Biochemist: The target is a Cof-type HAD-IIB family hydrolase.

Target sequence: MEGEEDMIKLFVSDLDDTLVYNVNHMQKEDERALCWLAEKGTNICFASGRFTHRIDEVVNRFAFPYYTTSLNGATMLLPDGKIFHESSFEDGIAQEIYRYIHKKGLADIVCANEQRYTKRKNEHHHTFETYMGVHIAEIEALEEEFGKTVHPAKLFVFGEEETIAALDQELRDTFQSEAEVFMSGKRYVDIMPRGVSKGSALRRLMEHLQIEANEVACIGDSFNDISMFEVTPHSFTLHHAHPYVKNKANHIVRSVEEAVMKLPLLV

Starting minibinder: SIEEEIRSFVFFFSWFLDGDNIDDIIDYMSEEGISESDEKMQRILDYIADDRDDDLEDFLRDNHDDPHVRRIQELLILFARRKNA

Structure prediction before any mutation:
Amino acid sequence: MEGEEDMIKLFVSDLDDTLVYNVNHMQKEDERALCWLAEKGTNICFASGRFTHRIDEVVNRFAFPYYTTSLNGATMLLPDGKIFHESSFEDGIAQEIYRYIHKKGLADIVCANEQRYTKRKNEHHHTFETYMGVHIAEIEALEEEFGKTVHPAKLFVFGEEETIAALDQELRDTFQSEAEVFMSGKRYVDIMPRGVSKGSALRRLMEHLQIEANEVACIGDSFNDISMFEVTPHSFTLHHAHPYVKNKANHIVRSVEEAVMKLPLLV
Amino acid sequence: SIEEEIRSFVFFFSWFLDGDNIDDIIDYMSEEGISESDEKMQRILDYIADDRDDDLEDFLRDNHDDPHVRRIQELLILFARRKNA
Repeated sequence: MEGEEDMIKLFVSDLDDTLVYNVNHMQKEDERALCWLAEKGTNICFASGRFTHRIDEVVNRFAFPYYTTSLNGATMLLPDGKIFHESSFEDGIAQEIYRYIHKKGLADIVCANEQRYTKRKNEHHHTFETYMGVHIAEIEALEEEFGKTVHPAKLFVFGEEETIAALDQELRDTFQSEAEVFMSGKRYVDIMPRGVSKGSALRRLMEHLQIEANEVACIGDSFNDISMFEVTPHSFTLHHAHPYVKNKANHIVRSVEEAVMKLPLLV
Repeated sequence: SIEEEIRSFVFFFSWFLDGDNIDDIIDYMSEEGISESDEKMQRILDYIADDRDDDLEDFLRDNHDDPHVRRIQELLILFARRKNA
């Protein structure tokens, strides 16, 4: 549609399997494309399921200012690193869900304030800490701190495949109107506050920047990126994405660099 | 103990990796200098892909002192840390 130029003022990139592959690998062409785009004055945002510091490990190579959407939209940061938005569960819901999953005896982890907590570590938590190289803090009355000193942004549960599949169904049946439930792998479930998605975070950033949908472009490769594709007609996915994901984006490319080259920009 | 280390490794990889990751692991290992046809790597990955936990434990026990097997284990840990949130 040619009534007014679609000048892209915000470009949002997913990280894993979109911009970053293997061990910290980012193609030089993709790096240069993002730098070029930022030099043209386009705002850059990195959107990921990762914690903020895990995003920073990858993207701190860039000298340009960028926004960050971490934990699939639960946390959003300004370029100076200050928290712009932080989602949390509604009153009592995190406590109800936590007690429900804790009774299962599974490895449960509460993510809040960029930290990991559990009520009591078991062998599964210790194994997770060892191999992931992270720390999980113990708080005996953890669920009593929800809404006070602990503001859960995510609940994480992992275990046997059949148990996790059953838990996923039970959580959806019980909490579908109060929480977002993601079975991102066959042995774990992520539970997020209601309304959290990369798309809702993108809409929030657009309001902050006072830009319209036709001035935004986004790229991603997986199911959690579909909500971004729904926000703007300038939606890109990768050739390796699942066919369902590819059907939801308007463009299919081989790389972030290719997406940038196809943007409607004034050169 | 050696036995505790082996059980922990097998538990972690049976819970966080599966057959869907095997090609990505092989690509990563190749970039790190492990031949795609490496017999010990293939055995480990086959046991992971087929959920053969007891066989994997036995293999790791039998090869605990092999520096090559230890390097493969280290690379698997690095791969897992990168792929998980």

All structures and binding effects here are computed predictions, not measurements.

What does the binder edit F9M do?

Structural biologist: It ranks far higher and becomes the baseline. In helix 1, Phe9 and Met9 both lie against the target's Tyr131, though a backbone hydrogen bond to it disappears. The binder's Trp15 also gains contact with the target's Thr127 and Phe128, so a slimmer side chain may let the helix settle better.

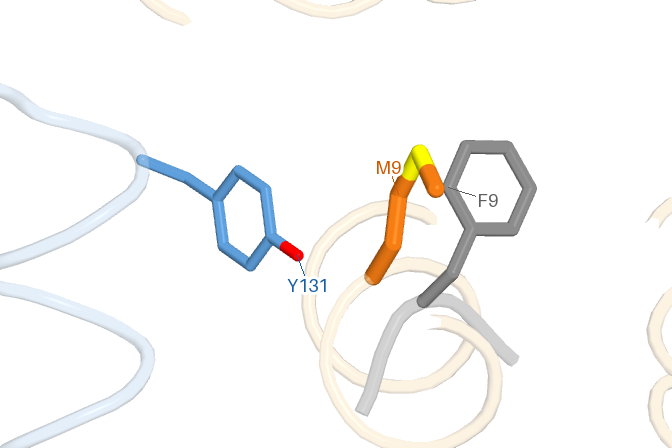
F9M beside the target's Tyr131, with the old side chain gray, the new one orange and the target blue. Throughout, dashed lines are the polar contacts of just the one model drawn; the text counts only contacts that most of the models share.

Biochemist: What about F11E in the same helix?

Structural biologist: This candidate ranks higher, and the edit is carried forward. Phe11 rests against the target's His124; Glu11 keeps that contact and adds a hydrogen bond. The site may suit a polar side chain better than a greasy ring.

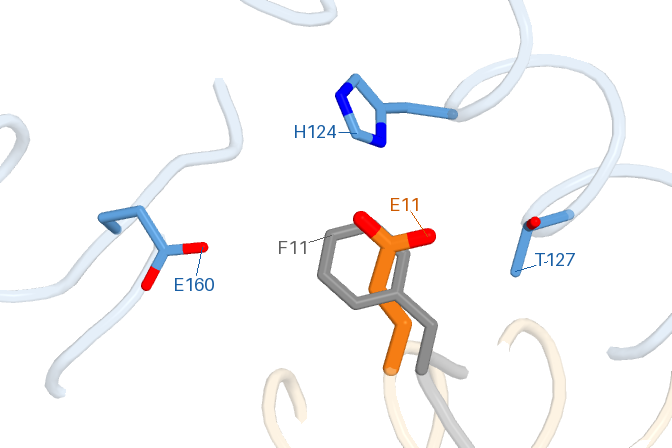
F11E with the target's His124, Thr127 and Glu160.

Biochemist: And N84F, in the binder's tail?

Structural biologist: The rank is about the same, so Asn84 stays. Asparagine only grazes the target, whereas phenylalanine reaches its hydrophobic Phe128, Met132 and Phe156. A salt bridge from the binder's Asp51 to the target's Lys186 is lost, possibly offsetting that gain.

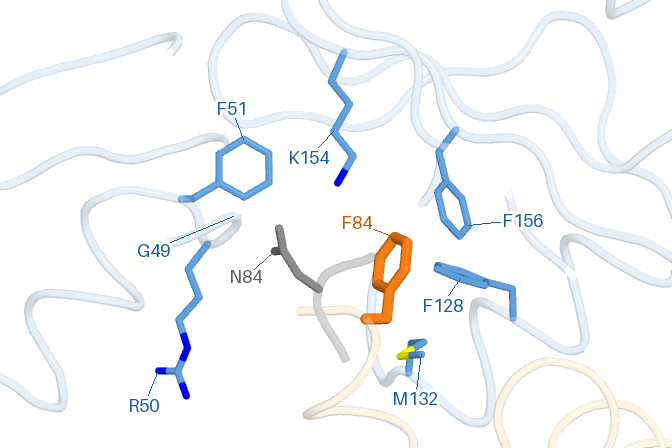
N84F with target residues including Phe128, Met132 and Phe156.

Biochemist: How does F12I fare in helix 1?

Structural biologist: It ranks far lower and is dropped. Like Phe12, Ile12 touches the target's Tyr131 and Met132, and it adds Thr127, so the partners alone don't explain the fall. A flat aromatic ring probably fits there better than a branched chain.

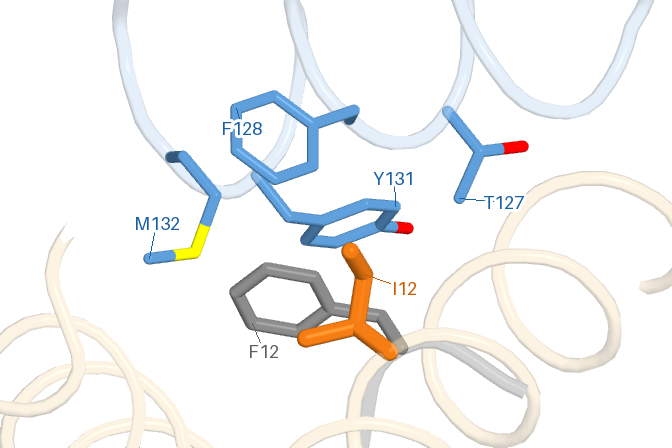
F12I with the target's Thr127, Phe128, Tyr131 and Met132.

Biochemist: A turn further along, what happens with W15V?

Structural biologist: It ranks level with the baseline, which keeps Trp15. Tryptophan spans the target's His124, Thr127, Phe128, Phe158 and Arg187, while valine retains only Phe158 and Arg187. The ring's extra reach appears dispensable.

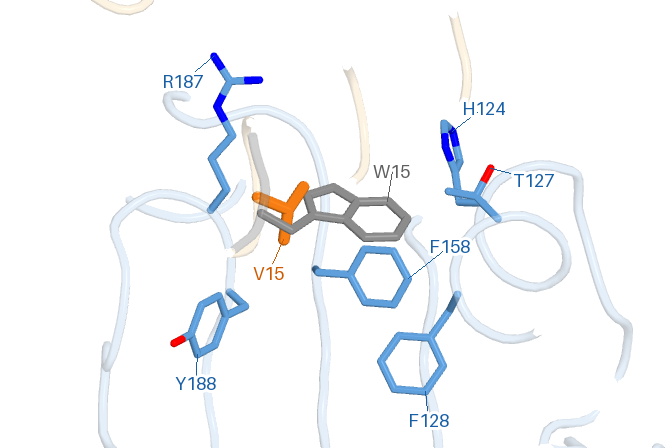
W15V with target residues including His124, Phe158 and Arg187.

Biochemist: What does R81E do in helix 5?

Structural biologist: That candidate ranks far worse, so Arg81 remains. Arginine hydrogen-bonds to the backbone of the target's Tyr131 and leans on its Met132. Glutamate keeps the Met132 contact and forms a salt bridge with the target's Arg54, but cannot donate that hydrogen bond. The new charge pair seems a poor substitute.

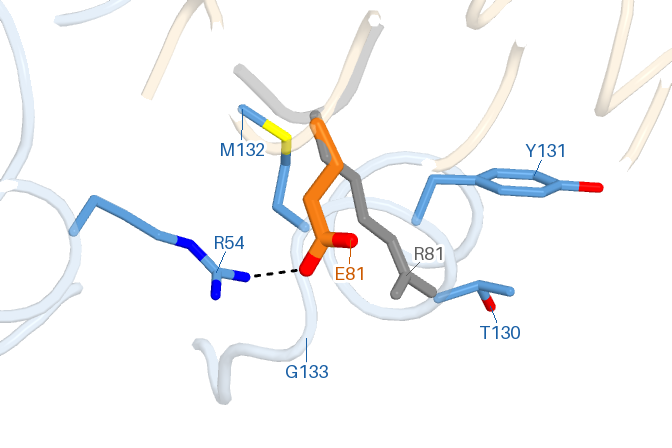
R81E with target residues including Arg54, Tyr131 and Met132.

Biochemist: Back in helix 1, how about S8D?

Structural biologist: The ranking hardly moves, and Ser8 stays. Serine touches the target's Thr127 and hydrogen-bonds to its Tyr131, while aspartate only brushes them. Those interactions apparently contribute little.

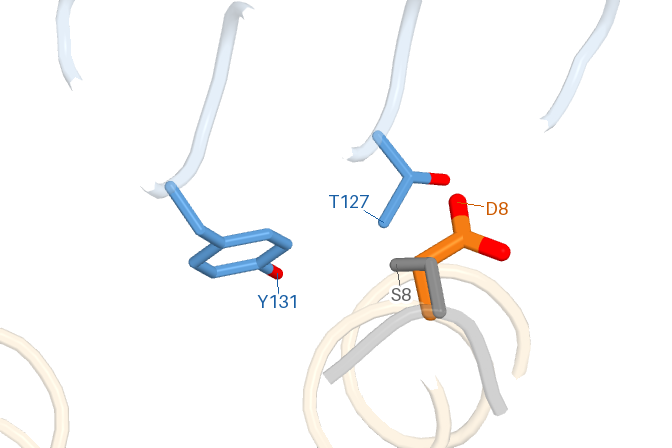
S8D with the target's Thr127 and Tyr131.

Biochemist: And E11T?

Structural biologist: It roughly ties with the baseline, which retains Glu11. Threonine loses the hydrogen bond to the target's His124 and scarcely reaches it. This suggests that F11E helps more by removing phenylalanine than by adding that bond.

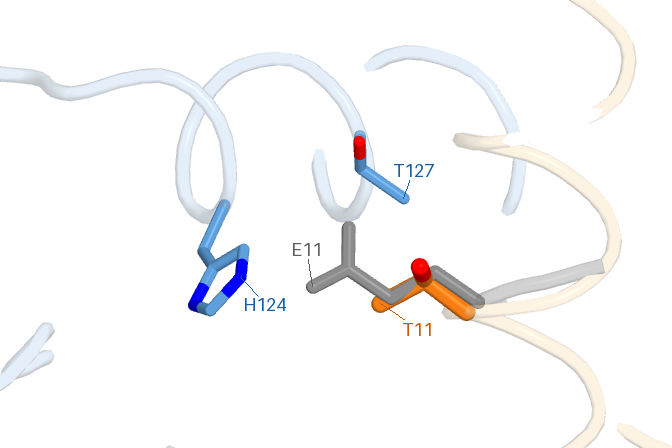
E11T with the target's His124 and Thr127.

Biochemist: Where does M9L land?

Structural biologist: At about the same rank, so Met9 stays. Leucine sits against the target's Tyr131 as methionine does, and either nonaromatic hydrophobic side chain seems adequate.

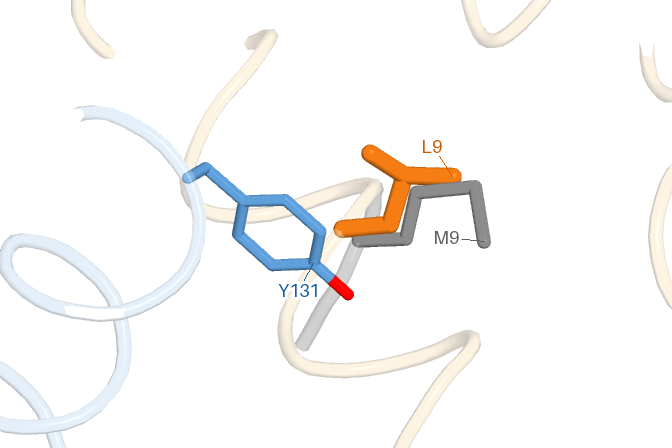
M9L with the target's Tyr131.

Biochemist: What comes of R82S in helix 5?

Structural biologist: It ranks better and becomes the baseline. Arg82 forms a salt bridge with the target's Asp17, whereas serine merely skims the target's Asn22, Val23 and Arg50. The contacts don't explain the gain, though removing a bulky positive side chain near Arg50 might help.

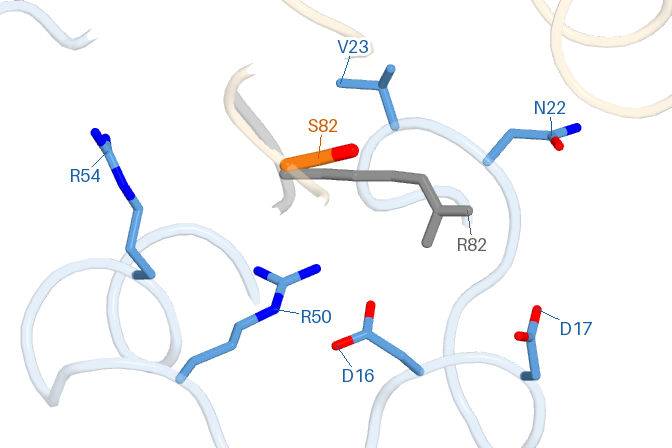
R82S with target residues including Asp17, Asn22, Val23 and Arg50.

Biochemist: How does W15R compare?

Structural biologist: It ranks far lower and is set aside. Arginine keeps the target's Phe158 and Arg187, adds Gly159 and a salt bridge with Glu160, and loses His124, Thr127 and Phe128. Valine loses those too without penalty, so a likelier cause is the positive charge beside Arg187 and the nonpolar Phe158.

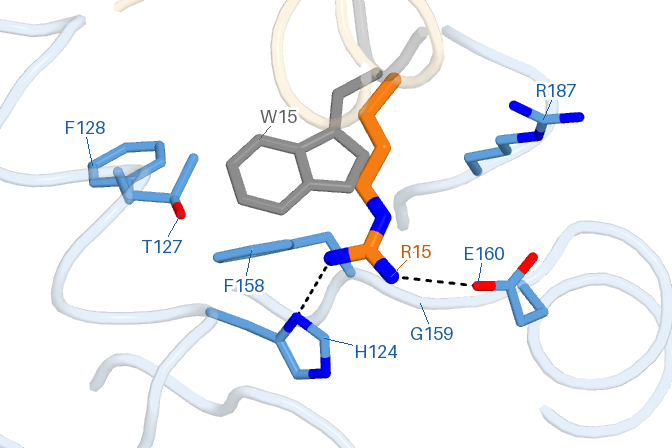
W15R with target residues including Phe158, Glu160 and Arg187.

Biochemist: What about M9I?

Structural biologist: Its rank is essentially unchanged, and the baseline stands. Isoleucine preserves methionine's contact with the target's Tyr131, again suggesting tolerance for aliphatic shapes. A new backbone hydrogen bond between the binder's Ala85 and the target's Phe51 brings no evident benefit.

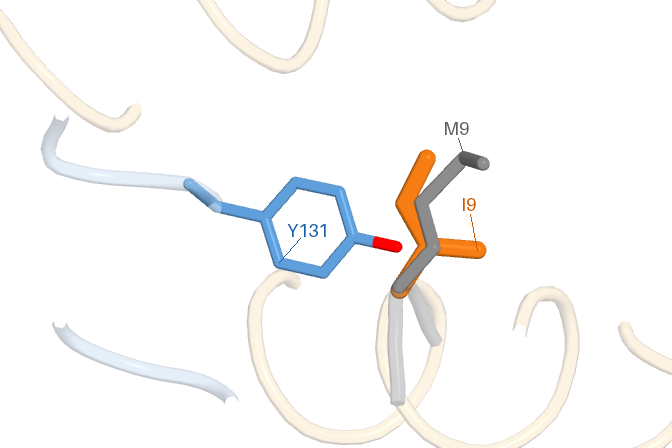
M9I with the target's Tyr131.

Biochemist: And I77V, in helix 5?

Structural biologist: The candidate and baseline rank alike, so Ile77 stays. Both side chains meet the target's Tyr131, and isoleucine's extra carbon seems unnecessary.

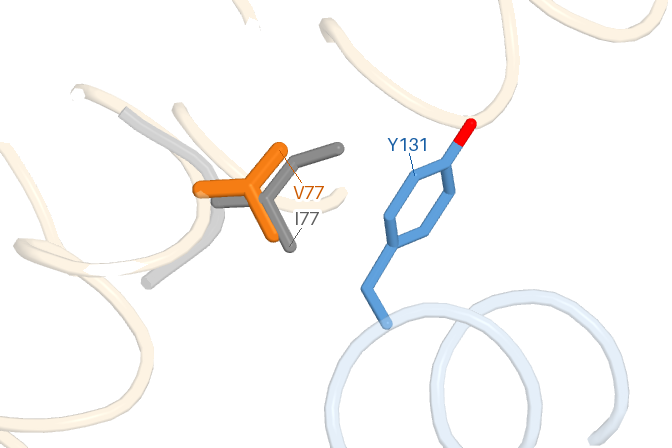
I77V with the target's Tyr131.

Biochemist: What does E31D do in helix 2?

Structural biologist: It makes little difference to the rank and isn't kept. Glu31 has only a glancing contact with the target's Asn22, and the shorter aspartate has no lasting partner on the target. There is probably little to lose here.

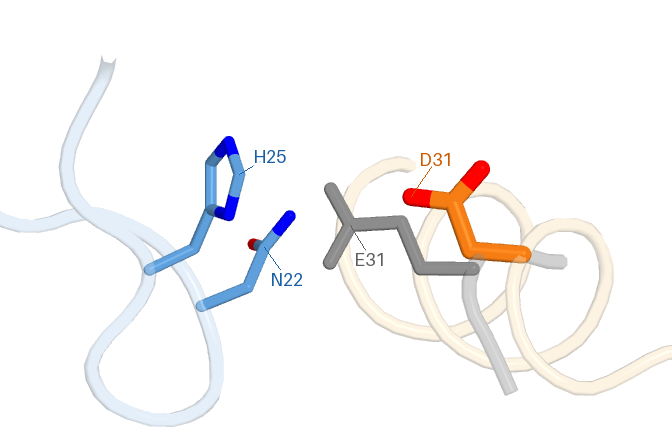
E31D with the target's Asn22 and His25.

Biochemist: How does W15Y fare?

Structural biologist: It ranks worse, so Trp15 remains. Tyrosine holds the target's Phe158 and Arg187, gives up His124, Thr127 and Phe128, and picks up Gly159. Since valine is tolerated, smaller size is an unlikely cause. Tyrosine and arginine both reach Gly159 and have polar tips, which may suit this patch poorly.

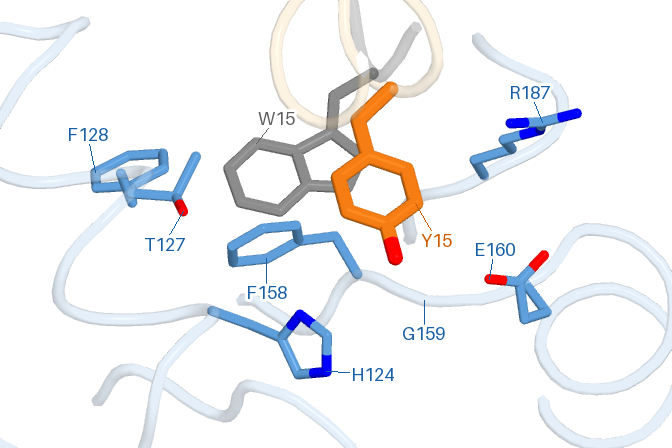
W15Y with target residues including Phe158, Gly159 and Arg187.

Biochemist: And R81F?

Structural biologist: This one ranks far lower, leaving Arg81 in place. Phenylalanine lies against the target's Arg54, Glu57, Tyr131 and Met132, but lacks arginine's hydrogen bond to the Tyr131 backbone. Glutamate loses the same bond, which points to it as the important feature.

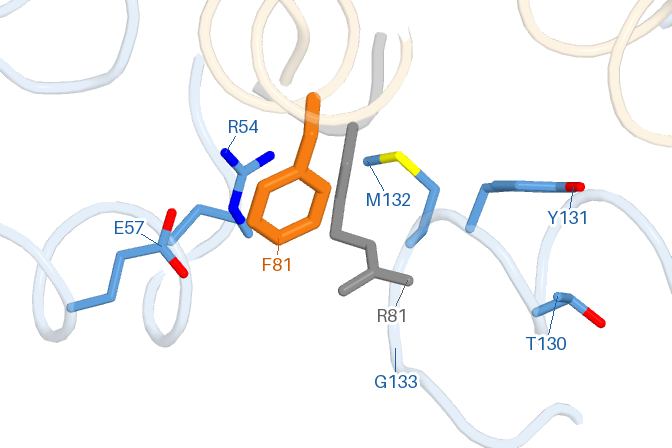
R81F with target residues including Arg54, Glu57, Tyr131 and Met132.

Biochemist: Which candidate ranks best overall?

Structural biologist: The one combining F9M, F11E and R82S. It ranks far higher than the start, and its interface is predicted with confidence.

Final sequence: SIEEEIRSMVEFFSWFLDGDNIDDIIDYMSEEGISESDEKMQRILDYIADDRDDDLEDFLRDNHDDPHVRRIQELLILFARSKNA

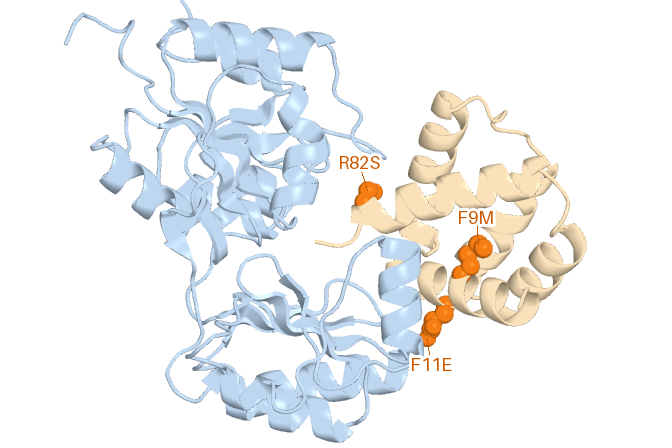
The final complex, with the target pale blue, the binder pale orange and the side chains that differ from the start as orange spheres.

Biochemist: So what does this target want from a binder?

Structural biologist: The predictions favor helices 1 and 5 gathered around the target's Tyr131 and Met132. On the binder, that means Phe12, whose ring isoleucine cannot replace, and Arg81, apparently for its hydrogen bond to the target's backbone. Position 9 prefers methionine, leucine or isoleucine, and position 11 a polar residue such as glutamate or threonine. Position 15, facing the target's Phe158 and Arg187, does best with hydrophobic tryptophan or valine. Small serine is preferred to arginine at 82, while positions 8, 31, 77 and 84 tolerate the edits tried.

The predictions disfavor phenylalanine at binder positions 9 and 11, tyrosine and especially arginine at 15, and glutamate or phenylalanine at 81. An added salt bridge or a wider contact does not by itself improve predicted binding.